Designing a nanobody against a TetR family regulator

The target is a TetR family transcriptional regulator from the Terrabacteria group. The site considered here is almost entirely helical, with acidic and basic side chains interspersed among hydrophobic ones.

The target sequence is: MNEPPQANRPMRADAQRNYASLLKTARVAVTERGADIVLEDIARSAGVAIGTLYRHFPTRQDLLEAVFLDETNELRACAGEFASAPVPLDALISWLRLQMDFAARGRSMGAAIMAAKHVPGTRIYDANKAMHEAGEVLLLRAQAAEQIRTDVHILDVIRLVYGIALVNEHASDPDGANRMLDLVIAGIRTKPSRD

The binder is a nanobody, which starts as: EVQLVESGGGLVQPGGSLTLSCAASGFISSFALMAWYRQAPGKKRELVAGIRGFGYTTYMDSVKGRFTISRDNAKNSVYLQMNSLRAEDTAVYYCATSKAYGSNGEPVPDALWGQGTLVTVSS

Predicted starting complex, target first:
């Protein structure tokens, strides 16, 4: 009789590489196709067998959810990295530009993702909330440094940024979103001292 | 470690065109800015154009309408189409990537840079 089933240790490292490769490939595919990604094409482009893809992501929706969570976690991590910047306002602006990019993308991932952002208890809701809380740290630092007005709240700024992304989704002016963000920043900054 | 390699520079007459290419040796996040900077002799390096993976662009004023930046996320590459070239466009052009900016759009300390490609606009 042949040897017992093989130990799983070598496959754990391979499984992690395959998962990461599939996810990176899927992020590119979502940029091109939104929610209409094709799993077989993603597996092929990632160099991963289709059966292995289905083991990680049984449905297209599972892969879309994983993409959203991965990108949300990246934006949360960026807030942590930016928190050590010497100028708090610069950290906040950098993070808001990422939020603007993410807002445009989130709409393309489909209605189920967008709805889940508002349903407490879902992984998507929890990840989105944690991302916003990380961005709030950047806002609070800028307020403590007297660079941003103290009556400004993180969710209002995020909603303004999402509005900018929405109205510029199909705009013919490639600079419009950046100019609108500049206007928002100008409106929420503290006024210089008259001394 | 990701490396950036520029190509496509050269000598061109005023009014001419060039396309610069920059390829990254590995994955560049869709949230990262990929950008072209240039440095003329004796001058500071300046942002020419930038693009994020989701398509948002920025341009310095003197190149608007003449230069077009584009990005291929699958190839981790960024391109600069330069039309209607002028003598003042002569510089070494550098590709760069970063997730963070200063409040005025200037590069941040963690930017990764290519080695540069020379563009000479001369009669």
């Amino acid at each position: 009789m042949n040897e017992p089933p093989q130990a799983n240790r070598p496959m754990r490292a391979d499984a992690q590489r395959n998962y990461a490769s599939l996810l990176k490939t899927a992020r590119v595919a979502v940029t091109e196709r939104g929610a209409d990604i094709v799993l077989e094409d993603i597996a092929r482009s990632a160099g991963v067998a289709i059966g292995t893809l289905y083991r990680h992501f049984p449905t297209r929706q599972d892969l879309l959810e994983a993409v959203f969570l991965d990108e949300t976690n990246e934006l949360r991590a960026c807030a942590g990295e930016f928190a050590s910047a010497p100028v708090p306002l610069d950290a906040l602006i950098s993070w808001l530009r990422l939020q603007m990019d993410f807002a445009a993308r989130g709409r393309s991932m489909g209605a189920a993702i967008m709805a889940a952002k508002h349903v407490p208890g879902t992984r998507i809701y929890d990840a989105n909330k944690a991302m916003h809380e990380a961005g709030e740290v950047l806002l609070l630092r800028a307020q403590a440094a007297e660079q941003i007005r103290t009556d400004v709240h993180i969710l209002d700024v995020i909603r303004l940024v999402y509005g900018i992304a929405l109205v510029n989704e199909h705009a013919s002016d490639p600079d419009g979103a950046n100019r609108m963000l500049d206007l928002v920043i100008a409106g929420i900054r503290t006024k210089p001292s008259r001394d | 470690e990701v490396q950036l390699v520029e190509s496509g520079g050269g000598l061109v007459q005023p009014g001419g065109s060039l396309t610069l290419s920059c390829a990254a040796s590995g994955f560049i996040s869709s949230f990262a800015l990929m950008a072209w900077y240039r440095q003329a002799p004796g001058k500071k390096r300046e942002l020419v154009a930038g693009i994020r993976g989701f398509g948002y662009t920025t341009y310095m004023d003197s190149v608007k309408g003449r230069f077009t930046i584009s990005r291929d996320n699958a190839k981790n590459s960024v391109y600069l189409q330069m039309n209607s070239l002028r003598a003042e466009d002569t510089a070494v052009y550098y590709c760069a990537t970063s997730k963070a900016y200063g409040s005025n759009g200037e590069p941040v300390p963690d930017a990764l840079w290519g080695q540069g490609t020379l563009v000479t606009v001369s009669s």

All structures and binding outcomes here are computed, and none has been checked by experiment. Residues are numbered sequentially along each chain, without an antibody numbering scheme. Each candidate is made from and compared with the parent, meaning the best design so far.

The first candidate changes Y to V at position 56 in CDR2, where the tyrosine rests against the target's D101. Predicted affinity is lower, and the nanobody has no reliable placement. Valine may be too short to cover the surface that the ring reaches.

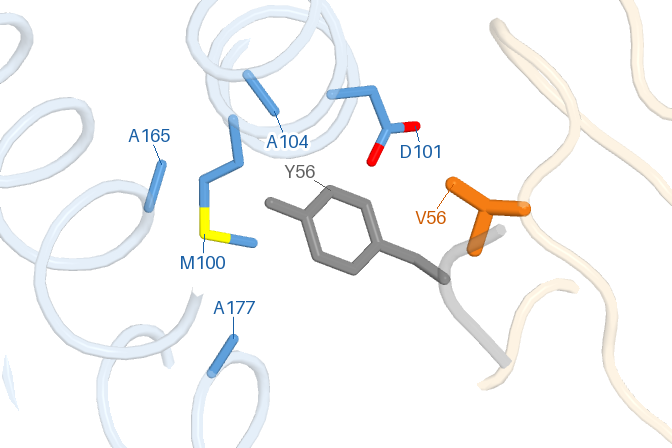
Y to V at position 56 near target M100, D101 and A177, with the old side chain in gray, the new one in orange and target residues in blue. Here and below, any dashes link polar atoms that lie close in one sampled model; some don't hold up in repeat predictions, and the text doesn't count them.

Next comes F to W at position 31 in CDR1. This phenylalanine sits among the target's E71, E74, L75, D101 and F102. The mutation lowers predicted affinity. Tryptophan keeps those neighbors, adds L98 and hydrogen bonds to the backbone of E71, but elsewhere the binder loses contacts, including the salt bridge from its K99 to target E74. The larger ring probably fits at the expense of the surrounding interface.

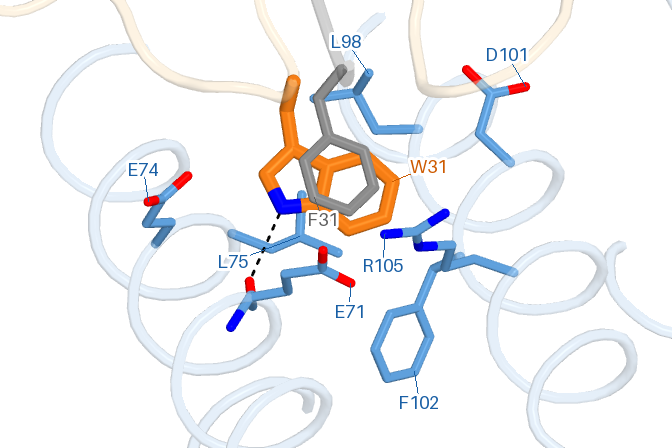
F to W at position 31, among target E71, E74, L75, L98, D101 and F102.

In CDR2, T to R at position 58 replaces a residue that only grazes the target's N178. Predicted affinity is much lower, and no convincing complex forms. So light a contact hardly explains the drop, though a long, positive side chain may be difficult to fit near target R97.

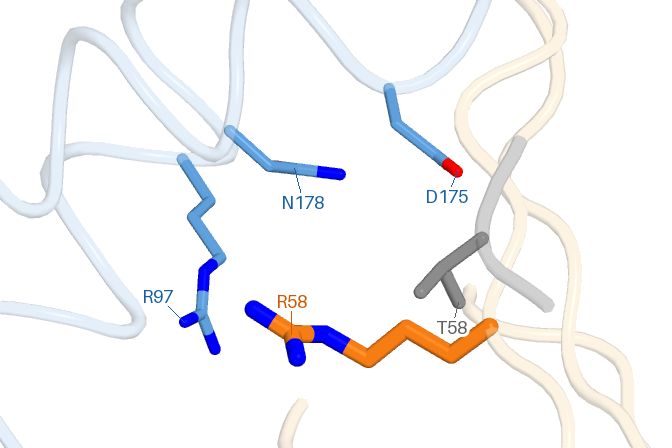
T to R at position 58, beside target R97, D175 and N178.

Another candidate pairs R to E at position 52 in CDR2 with A to I at position 100 in CDR3. The arginine forms a salt bridge with target D101, and the alanine lies against target F82. Together they give far lower predicted affinity and an uncertain pose. Placing an acid opposite D101 is a plausible cause, but the bulkier isoleucine could also contribute.

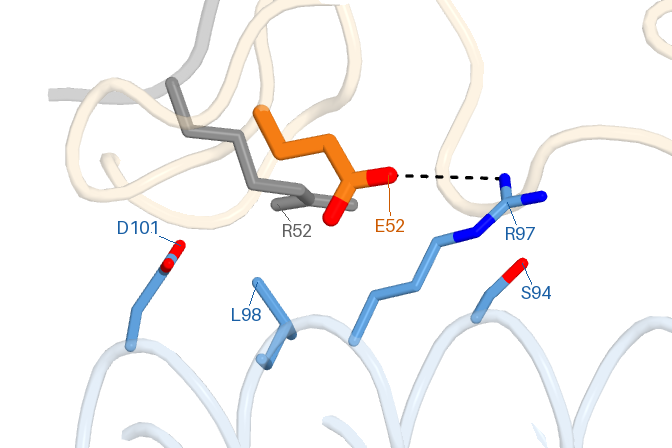
R to E at position 52, with target S94, R97, L98 and D101.

Back in CDR1, F to N at position 31 puts a small amide in place of the ring that meets target L75 and F102. Predicted affinity falls sharply, with no dependable binding geometry. Asparagine likely leaves those hydrophobic side chains poorly covered.

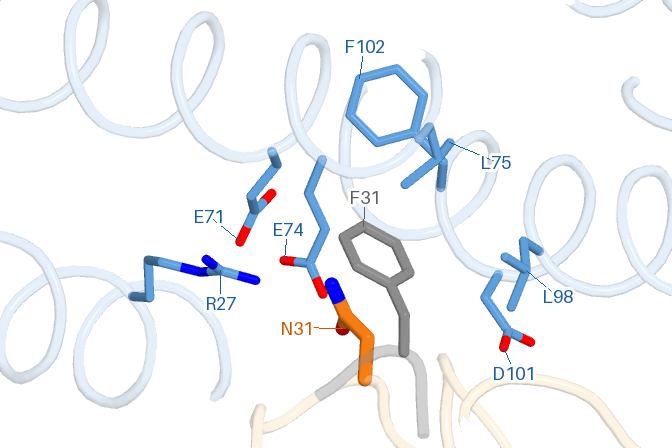
F to N at position 31, overlaid on the parent's pose near target L75, L98 and F102.

The mutation T to S at position 58 removes a methyl group from the threonine that brushes target N178. This candidate has lower predicted affinity. Serine makes no lasting target contact, and the salt bridge from binder K99 to target E74 disappears. Since both a larger and a smaller residue fare worse, threonine's branched shape may help support the local backbone.

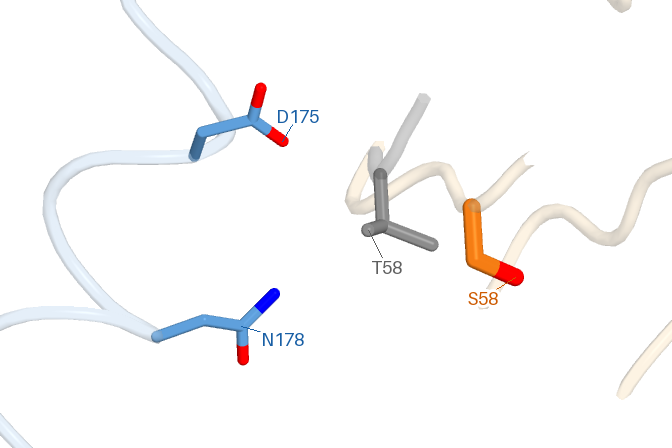
T to S at position 58, next to target D175 and N178.

Two CDR3 mutations come together: K to V at position 99 and Y to L at position 101. The lysine pairs with target E74 and touches C78, while the tyrosine has a backbone hydrogen bond with target S94. Predicted affinity is far lower, and the pose is unresolved. Valine cannot form the salt bridge, which may matter, but the two effects cannot be separated.

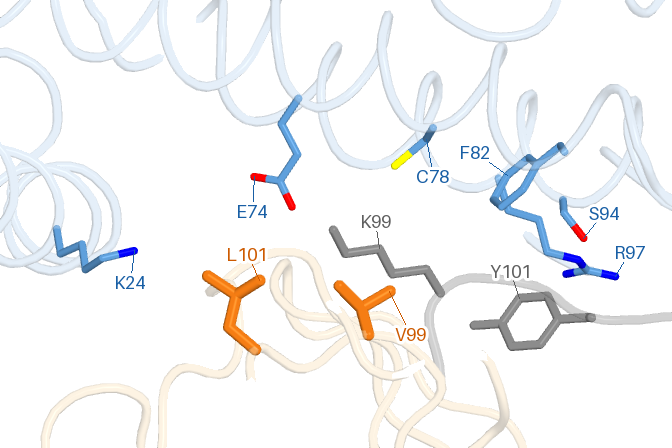
K to V at position 99 and Y to L at position 101, overlaid on the parent's pose with target E74, C78, F82 and S94.

A single mutation, K to F at position 99, exchanges the lysine beside target E74 and C78 for an aromatic ring. The result is much lower predicted affinity, without a trustworthy placement. This suggests that hydrophobic bulk cannot stand in for a positive charge opposite E74.

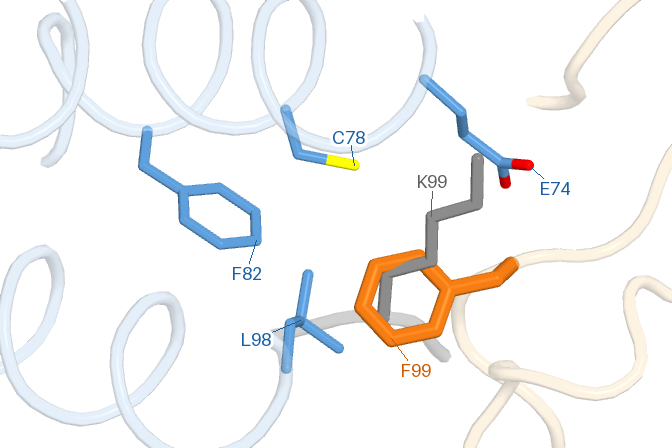
K to F at position 99, placed on the parent's pose beside target E74, C78, F82 and L98.

With F to H at position 31, a different ring takes the spot next to target L75 and F102. Predicted affinity is far lower, and the nanobody finds no clear orientation. Histidine is smaller and more polar than phenylalanine. Taken with tryptophan and asparagine, it implies that both size and hydrophobicity matter here.

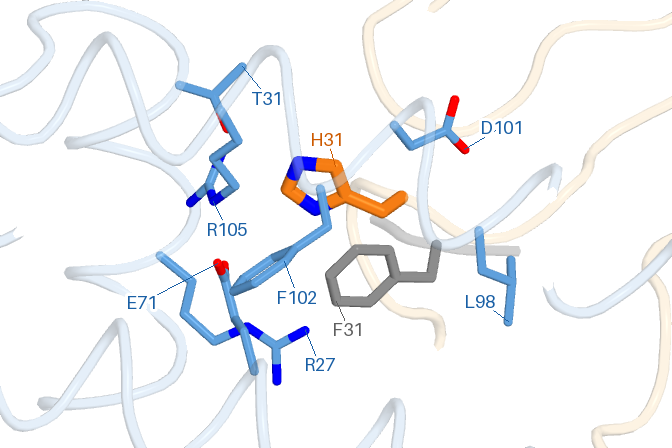
F to H at position 31, superimposed on the parent's pose with target E71, L98, D101 and F102.

Also in CDR1, F to V at position 27 alters a residue that leans on target K24. Predicted affinity drops steeply, leaving no reliable complex to inspect. A broad ring can lie along the hydrocarbon part of a lysine, and valine probably lacks the reach to do so.

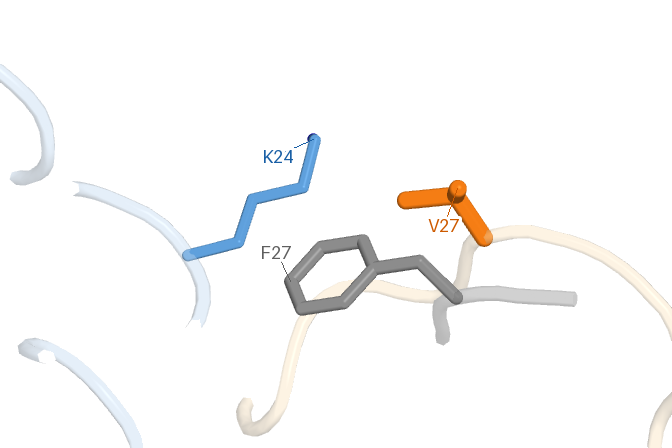
F to V at position 27, overlaid on the parent's pose beside target K24.

The next candidate combines S to Y at position 30 with A to N at position 32, both in CDR1. The serine skims target R27 and T31, and the alanine has no consistent partner. Predicted affinity is higher, so this becomes the parent. The new tyrosine lies against target D101 and R105, while the asparagine lightly touches E74. Binder F27 extends its contacts to target R27 and V28, and binder F31 reaches R105, although CDR2 gives up some packing. The added aromatic surface may explain the gain, but neither mutation is tested alone.

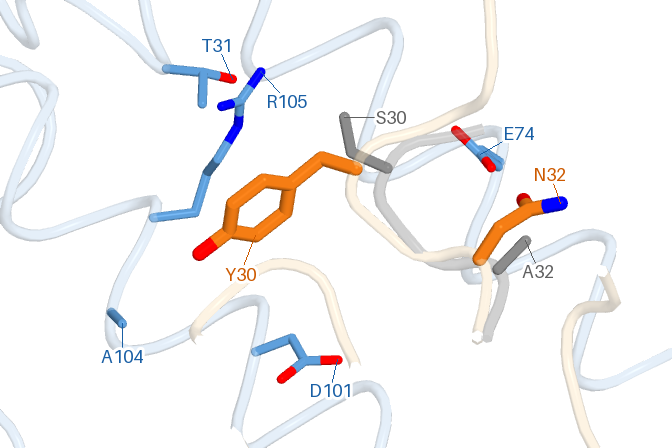
S to Y at position 30 and A to N at position 32, with target T31, E74, D101 and R105.

On this parent, D to P at position 110 changes a CDR3 residue with no stable target contact. Predicted affinity rises, and the proline is carried forward. It only grazes target E81, but binder V108 now meets target F82, while a backbone hydrogen bond between binder T57 and target N178 is lost. Proline may stiffen the loop, and removing a negative charge near E81 could also help.

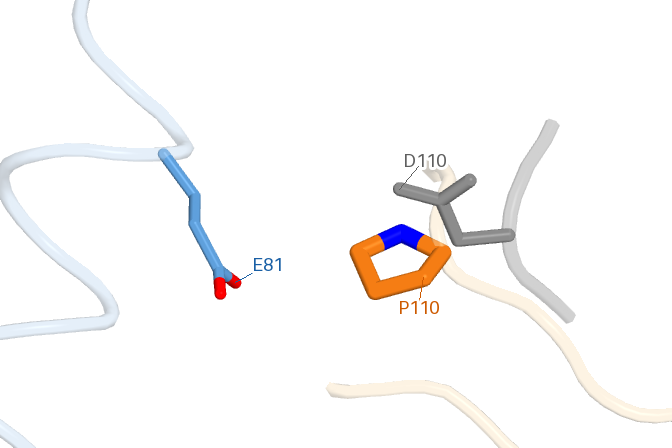
D to P at position 110, beside target E81.

Then come F to S at position 27 and P to M at position 110. In the parent, the phenylalanine covers target K24, R27 and V28, and the proline just reaches E81. The pair has much lower predicted affinity and no well-defined pose. Loss of the ring would fit the earlier valine result, though replacing the proline may add to the cost.

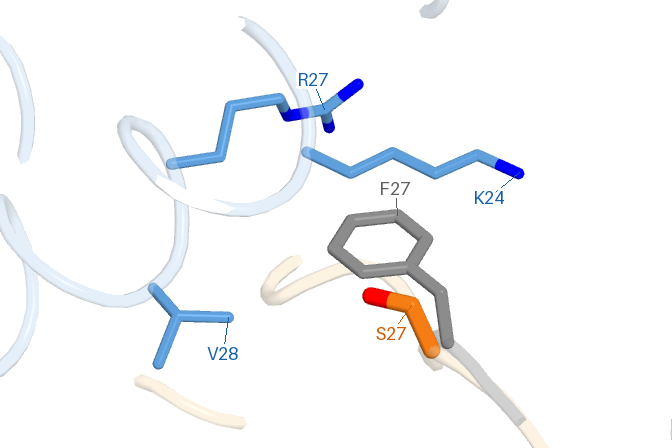
F to S at position 27, laid over the parent's pose with target K24, R27 and V28.

In CDR3, S to Y at position 103 enlarges a residue in faint contact with target D90. Predicted affinity is lower. The tyrosine still only brushes D90, while binder Y30 gains a contact with target T31 and binder F54 loses one with D101. These small changes do not clearly explain the result.

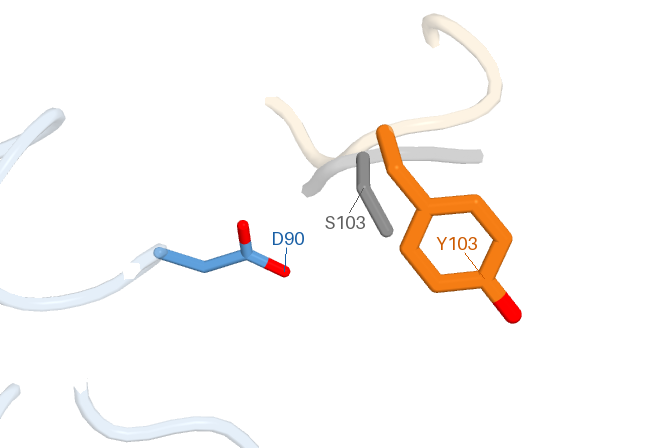
S to Y at position 103, near target D90.

The mutation R to N at position 52 replaces the arginine that lies along target R97 and forms a salt bridge with D101. Predicted affinity is much lower. Asparagine still hydrogen bonds to D101, but the nanobody shifts, and its F27, S29 and Y30 all lose contacts. Arginine's length and charge probably help hold the whole binder in register.

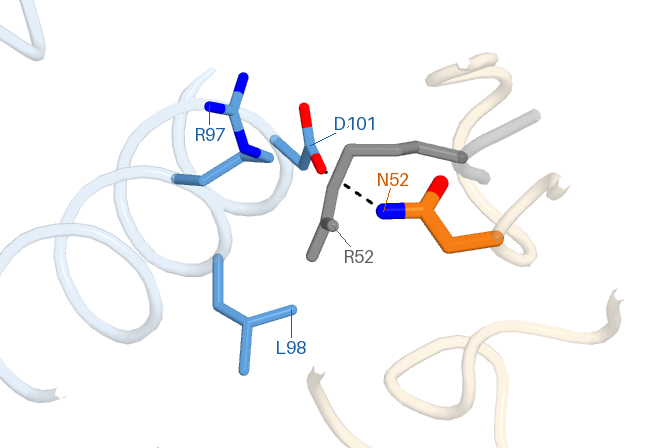
R to N at position 52, with target R97, L98 and D101.

Nearby in CDR2, F to G at position 54 removes a ring that touches target D101, A104 and E169. This candidate has higher predicted affinity and becomes the parent. Glycine makes a backbone hydrogen bond to D101, and the bond between binder T57 and target N178 returns. Binder F31 and V108 lose their contacts with target R105 and F82, respectively. Without the ring, a more flexible loop can probably settle closer to the target.

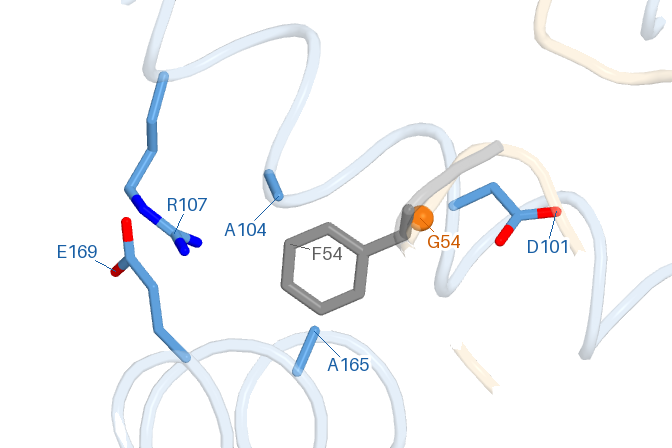
F to G at position 54, with target D101, A104, R107, A165 and E169.

The best design overall carries S to Y at position 30, A to N at position 32, F to G at position 54 and D to P at position 110. Its predicted affinity is far higher than that of the starting design, and its interface is modelled with confidence.

Its sequence is: EVQLVESGGGLVQPGGSLTLSCAASGFISYFNLMAWYRQAPGKKRELVAGIRGGGYTTYMDSVKGRFTISRDNAKNSVYLQMNSLRAEDTAVYYCATSKAYGSNGEPVPPALWGQGTLVTVSS

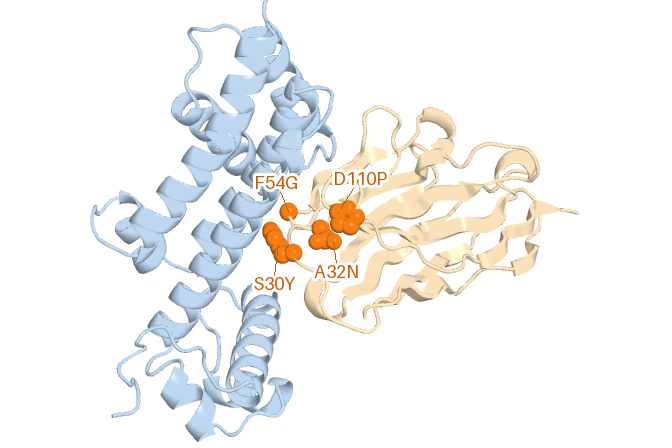
The whole final complex, with the target in pale blue, the binder in pale orange and side chains that differ from the start as orange spheres.

For this target, the predictions favor a binder with an aromatic CDR1. Its F27 covers target K24, R27 and V28, and its F31 fits among E71, L75, D101 and F102. Binder Y30, favored together with N32, adds a ring against target D101 and R105. The predictions also favor long, positive side chains opposite the site's acids, with binder R52 meeting D101 and binder K99 meeting E74.

Around those anchors, the preferred binder residues are glycine at 54 for a backbone hydrogen bond, tyrosine at 56 for packing, and threonine at 58 and proline at 110, perhaps for backbone shape. The predictions argue against shrinking the rings at 27 and 56, putting a larger or more polar residue at 31, removing the charge at 52 or 99, and assuming that a light contact, as at 58 or 103, will benefit from a bigger side chain.